Scientist: What is the target?

Colleague: A Saccharospirillaceae enzyme that acetylates the N-terminal alanine of ribosomal protein bS18. The site spans several strands and neighboring loops, mixing hydrophobic and charged side chains.

Scientist: The target sequence is MNDHVELHFRAMTLVDVPACLALEAAVTSHPWTVESLQRAFKPYHWSCIAEREGRVVGFCVGLLVADEMSILNVAVAADQQRQGIGSQLLHRAFKACEEAGALEVFLEVRQSNESAQALYHKLDFHVVGIRENYYPRMPEGREHALIMARTI

The starting minibinder is MSELERKYDRVQREIKRKLDEELDARIDEDLTDDEVREIIRETVEEVVDENLPPEEREELFEDFFEIFYIFYIVMGGYSRRRSRRRRRR

Here is the predicted structure of the unmutated complex.
Amino acid sequence: MNDHVELHFRAMTLVDVPACLALEAAVTSHPWTVESLQRAFKPYHWSCIAEREGRVVGFCVGLLVADEMSILNVAVAADQQRQGIGSQLLHRAFKACEEAGALEVFLEVRQSNESAQALYHKLDFHVVGIRENYYPRMPEGREHALIMARTI
Amino acid sequence: MSELERKYDRVQREIKRKLDEELDARIDEDLTDDEVREIIRETVEEVVDENLPPEEREELFEDFFEIFYIFYIVMGGYSRRRSRRRRRR
């Protein structure tokens, strides 16, 4: 018997919203609100769901302005991490950028999040700036965001 | 892409170009988020007024303002543009 059902990738729809909110709340201390996630359905937004056996296991949301895509959120279910799902979601964002004629992709990441930074470096992102004290830190304080960019 | 979608894409790209131009011209200023927000508002209003008929202006102003607010302020578009320009020395 096959140990893994193949991943299916598709655009997000409204029925996905509760699953995406629940998924993200389990993997970050500062999850999006329902209002923030619903922006994925507004003009110039791009989204992608990763699905396995009818379950949402990851999602990505981007905003395309002129020649640039900003990755607004990317999340993978905790029990599905380290299986390349985040990388596949981002590659689909890159393909969407190619089809739209975009030239760069940007994202922000906590300075302390070394594993995400390592993934982004492997995907040819590089640090282009810092937003000082952008993210809240648990239990208190704040930490810097690294701004990373990739050329398409 | 429909003719309407092409028109709105041209408007979005024009707004982006004018915003980048204004922010580049003031690169040595330490603009606050409120100052950047006002530049966004003024530029979006100008481009919408110049390029769209009156009946479309209010709704499209709000949509474009939100998009560029997210892009420049929420997602660091201004901060990374300033950092890139300053590194050229």

How should I read the results of substitutions in this binder?

Colleague: All structures and binding outcomes here come from computation, and none is measured.

Scientist: What do lysine 16 to glutamate and arginine 84 to glutamate do to binding?

Colleague: They weaken predicted binding, so the starting design remains the current lead. Lys16, in the first helix, loses its salt bridge to the target's Glu68, and Arg84, in the fourth, loses its bridge to the target's Glu104. Both reversals put negative charge near acidic partners, a plausible cost.

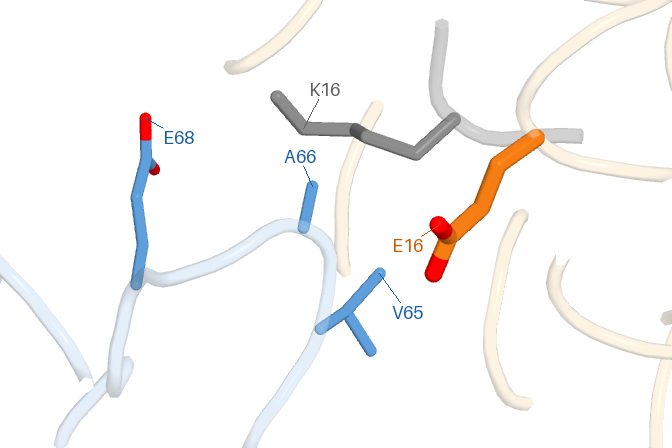
Lysine 16 to glutamate near the target's Val65, Ala66 and Glu68, with the old side chain gray, the new orange and target residues blue. The close-ups each come from a single predicted structure, whose polar contacts are dashed; the text goes by what most predictions agree on, which may be fewer bonds.

Scientist: What do serine 83 to valine and arginine 87 to lysine do to the strength of the complex?

Colleague: Nothing notable is predicted, and neither is kept. Val83 only grazes the target's Val128, while Lys87 drops arginine's hydrogen bond to that residue's backbone. That bond may be worth little.

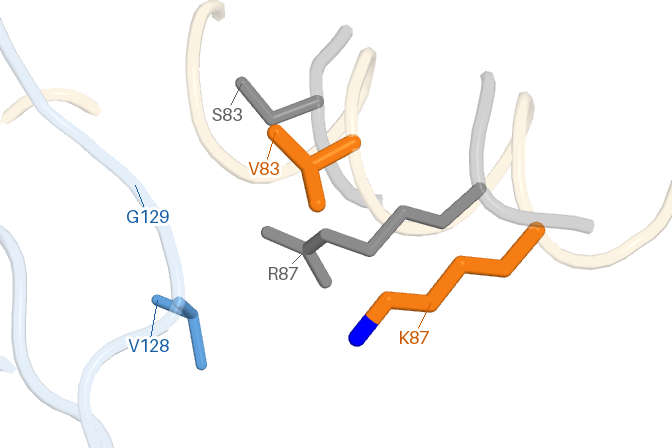
Serine 83 to valine and arginine 87 to lysine by the target's Val128 and Gly129.

Scientist: True or false: phenylalanine 64 to methionine with tyrosine 69 to valine changes binding very little.

Colleague: False; predicted binding improves, and this becomes the current lead. In the third helix, Met64 rests against the target's Tyr44 as phenylalanine did, and position 69 has no lasting target contact before or after. The contacts don't explain the gain.

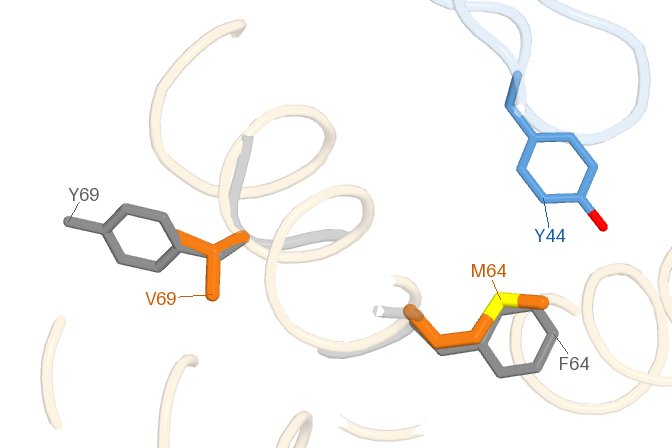
Phenylalanine 64 to methionine and tyrosine 69 to valine, with the target's Tyr44.

Scientist: Are methionine 64 to isoleucine, glutamate 66 to aspartate and glycine 76 to threonine likely to hurt the interaction?

Colleague: Yes, they likely hurt it badly. Ile64 loses the target's Tyr44, and the shorter Asp66 gives up glutamate's salt bridges to the target's Arg39 and Lys42. Thr76 gains contact with the target's Glu108 and Ile147, apparently without compensating.

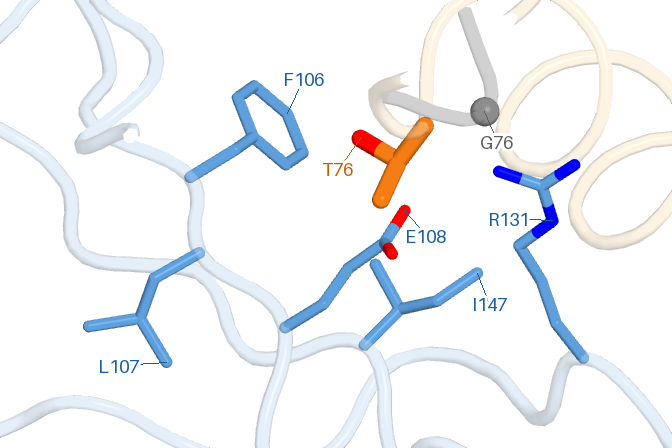
Glycine 76 to threonine among the target's Phe106, Glu108, Arg131 and Ile147.

Scientist: Would glutamine 12 to serine, isoleucine 70 to valine and arginine 80 to tryptophan be preferred over the current lead?

Colleague: No, the lead is predicted to bind far better. The variant has no reliable placement, so only the old contacts are known. Gln12 lies against the target's Tyr44 and Val65, Ile70 against its Leu63, and Arg80 pairs with its Glu68. Shrinking the first two side chains could leave gaps, and tryptophan cannot form a salt bridge.

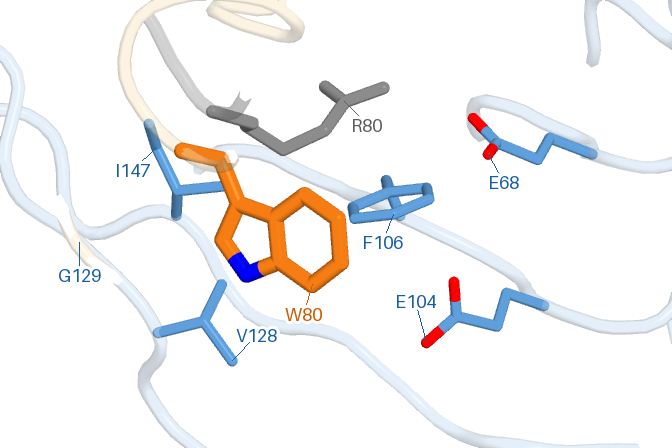
Arginine 80 to tryptophan near the target's Glu68, Phe106 and Ile147.

Scientist: Verdict on glutamine 12 to glutamate and valine 74 to histidine?

Colleague: Strongly detrimental, by prediction. Glu12 keeps the target's Tyr44 and Ala66 but loses its Val65 and the hydrogen bond to its Leu64 backbone. His74 loses valine's backbone hydrogen bonds to the target's Arg131 and Tyr134. Charge beside a hydrophobic patch or a bulky ring at 74 could be responsible.

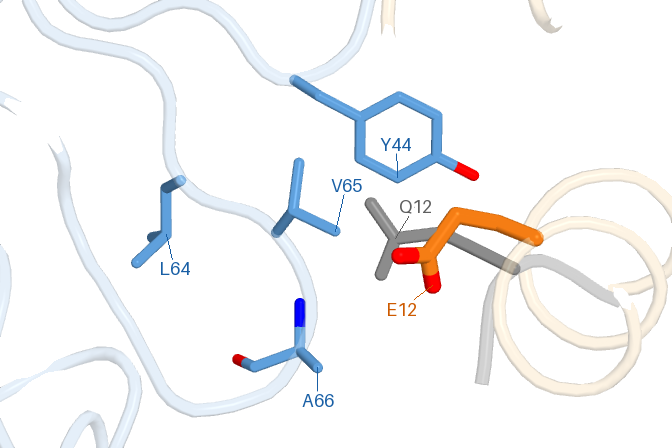
Glutamine 12 to glutamate beside the target's Tyr44, Leu64, Val65 and Ala66.

Scientist: What do phenylalanine 71 to methionine and glycine 76 to glutamine do to binding?

Colleague: They weaken it in the prediction. Met71 preserves contact with the target's Val65 and Glu68, and Gln76 adds a hydrogen bond to its Ile130 backbone. However, the binder's Arg13 loses its salt bridge to the target's Asp67. Perhaps a side chain at 76 shifts the fit elsewhere.

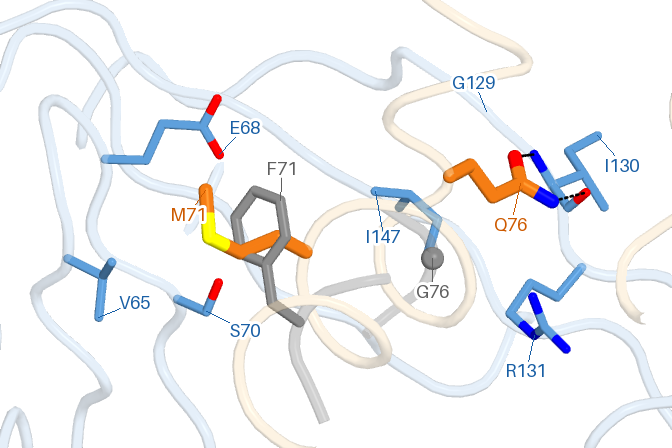
Phenylalanine 71 to methionine and glycine 76 to glutamine near the target's Val65, Glu68, Ile130 and Arg131.

Scientist: What do isoleucine 67 to threonine, phenylalanine 71 to leucine and valine 74 to alanine do to the complex's strength?

Colleague: They are expected to weaken it. Thr67 still meets the target's Tyr44 and Leu63, but is more polar. Leu71 keeps the target's Glu68 and loses its Val65, while Ala74 retains the backbone bonds. Trimming three hydrophobic side chains together may bury too little surface.

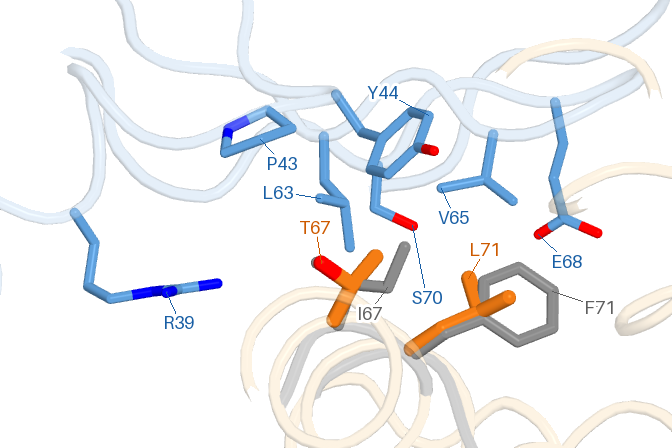
Isoleucine 67 to threonine and phenylalanine 71 to leucine by the target's Tyr44, Leu63, Val65 and Glu68.

Scientist: True or false: glutamate 66 to tyrosine with valine 74 to leucine barely changes binding.

Colleague: False; modelled binding deteriorates. Tyr66 leans on the target's Arg39 but cannot replace the salt bridges to it and Lys42. Leu74 keeps the backbone bonds, so the lost charge is the likelier cause, though it isn't isolated.

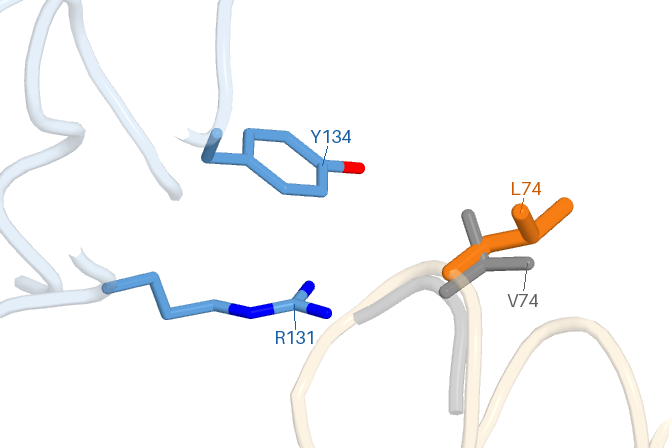
Valine 74 to leucine beside the target's Arg131 and Tyr134.

Scientist: Are valine 69 to histidine and methionine 75 to arginine likely to hurt?

Colleague: Yes, severely, according to the prediction, which finds no dependable binding arrangement. Val69 has no stable target contact, whereas Met75, in a loop, nestles against the target's Ser70 and Leu72. Burying a charge there could be costly.

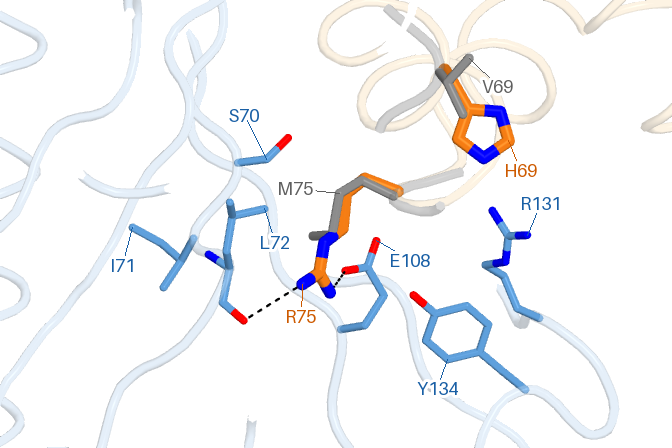
Valine 69 to histidine and methionine 75 to arginine, with the target's Ser70, Leu72 and Glu108.

Scientist: Would aspartate 9 to phenylalanine with arginine 87 to tryptophan be preferred for engaging the target?

Colleague: No, the current lead is computed to bind much better, and the variant's position is uncertain. In the lead, Asp9 just brushes the target's Tyr44 and Arg87 has no persistent contact, so lost contacts don't explain this.

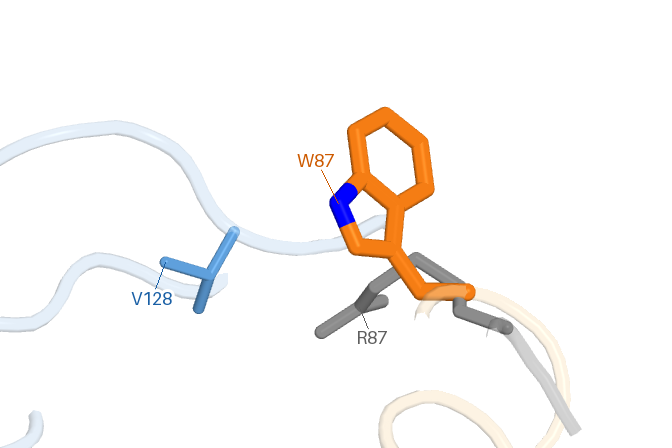
Arginine 87 to tryptophan near the target's Val128, with the variant overlaid on the earlier design's pose.

Scientist: Verdict on glutamine 12 to tryptophan and arginine 80 to tryptophan?

Colleague: Highly detrimental in the model, again without a trustworthy placement. Large rings may not fit where Gln12 meets the target's Val65 and Arg80 meets its Phe106 and Ile147. Both rounds with Trp80 also alter position 12, so blame cannot be divided.

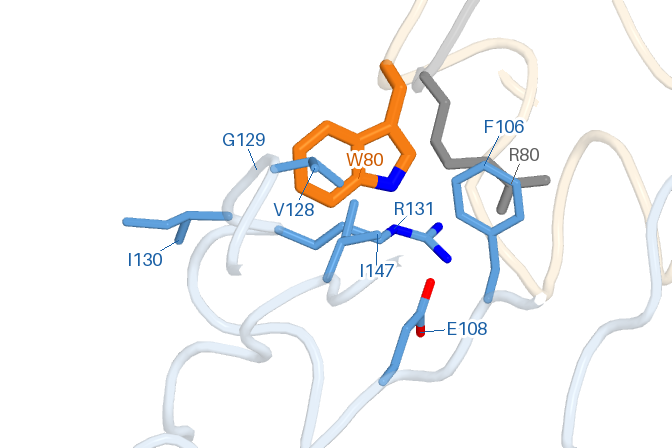
Arginine 80 to tryptophan near the target's Phe106, Val128 and Ile147, with the variant overlaid on the earlier design's pose.

Scientist: What do tyrosine 8 to leucine and arginine 13 to valine do to binding?

Colleague: They lower predicted binding. Leu8 keeps the backbone hydrogen bond to the target's Tyr44. Short, neutral Val13 loses the target's Ala66 and the salt bridge to its Asp67, which probably matters more.

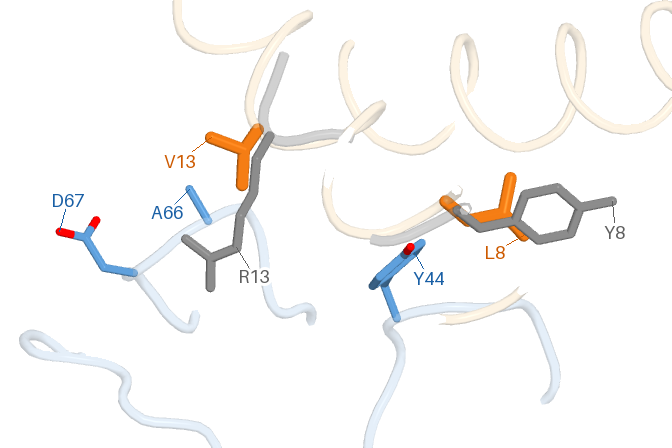
Tyrosine 8 to leucine and arginine 13 to valine by the target's Tyr44, Ala66 and Asp67.

Scientist: What do glutamine 12 to leucine and aspartate 63 to leucine do to the complex's strength?

Colleague: They are predicted to strengthen it, and both enter the current lead. Leu12 trades glutamine's hydrogen bonds for hydrophobic contact across the target's Tyr44, Val65 and Ala66. The binder's Leu63 settles on the target's Pro43, which aspartate hardly reached, and its Leu4 and Glu5 join in there. Covering this nonpolar patch seems to outweigh the lost bonds.

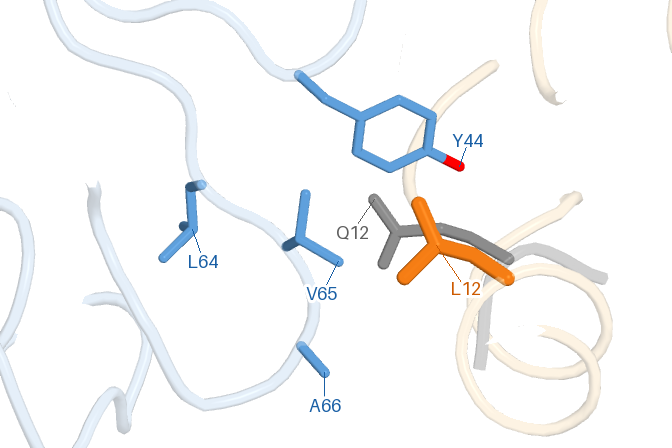
Glutamine 12 to leucine against the target's Tyr44, Leu64, Val65 and Ala66.

Scientist: True or false: phenylalanine 71 to leucine, isoleucine 73 to leucine and serine 79 to alanine change binding very little.

Colleague: False; computed binding improves, and all three are kept. Leu71 holds the target's Val65 but releases its Glu68. Leu73 and Ala79 keep their predecessors' contacts with the target's Arg131, so contacts offer little explanation. Leucine and alanine favor helices, which may help. Leu71 also appeared in a losing round, so its companions evidently matter.

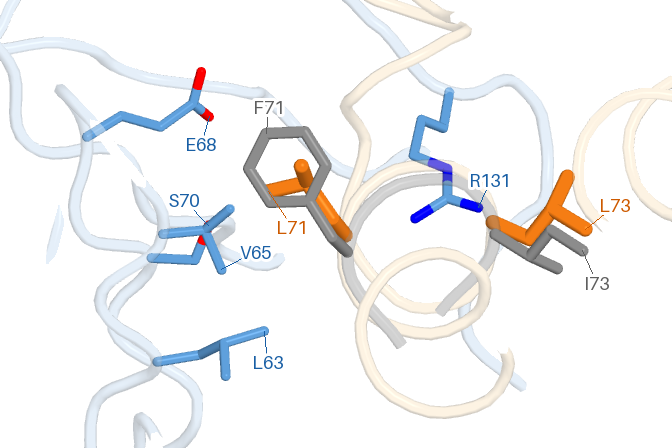
Phenylalanine 71 to leucine and isoleucine 73 to leucine near the target's Val65, Glu68 and Arg131.

Scientist: Which design is best overall?

Colleague: This last one, with a confidently modelled interface and far better predicted binding than the start. It carries Leu12, Leu63, Met64, Val69, Leu71, Leu73 and Ala79.

Its sequence is MSELERKYDRVLREIKRKLDEELDARIDEDLTDDEVREIIRETVEEVVDENLPPEEREELFELMFEIFVILYLVMGGYARRRSRRRRRR

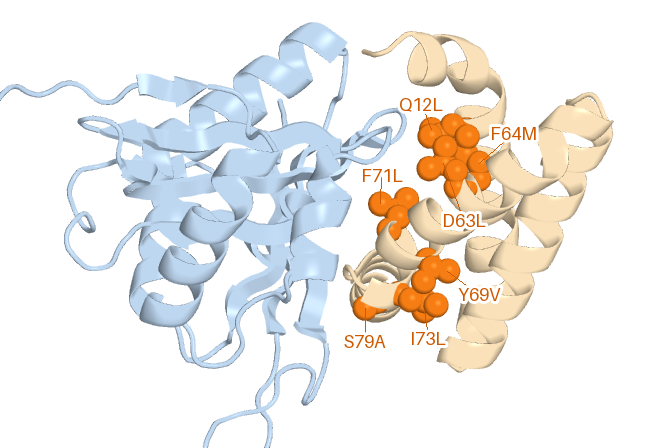
The final complex, with the target pale blue, the binder pale orange and side chains that differ from the start as orange spheres.

Scientist: What does this target want from a binder?

Colleague: The predictions favor hydrophobic cover over the target's Pro43, Tyr44, Leu63 and Val65, supplied by the binder's Leu12, Leu63, Met64, Ile67, Phe68, Ile70 and Leu71. Around that core they favor complementary charges: the binder's Arg13 facing the target's Asp67, Lys16 and Arg80 facing its Glu68, and Glu66 facing its Lys42. The binder's Leu73 and Val74 offer backbone hydrogen bonds to the target's Arg131, while Met75 provides an uncharged contact with its Leu72.

Substitutions always came in groups, so individual lessons are inferences. Still, the predictions argue against removing or reversing those charges, placing tiny, charged or bulky residues at binder position 12, enlarging Gly76, and introducing arginine at 75 or tryptophan at 80.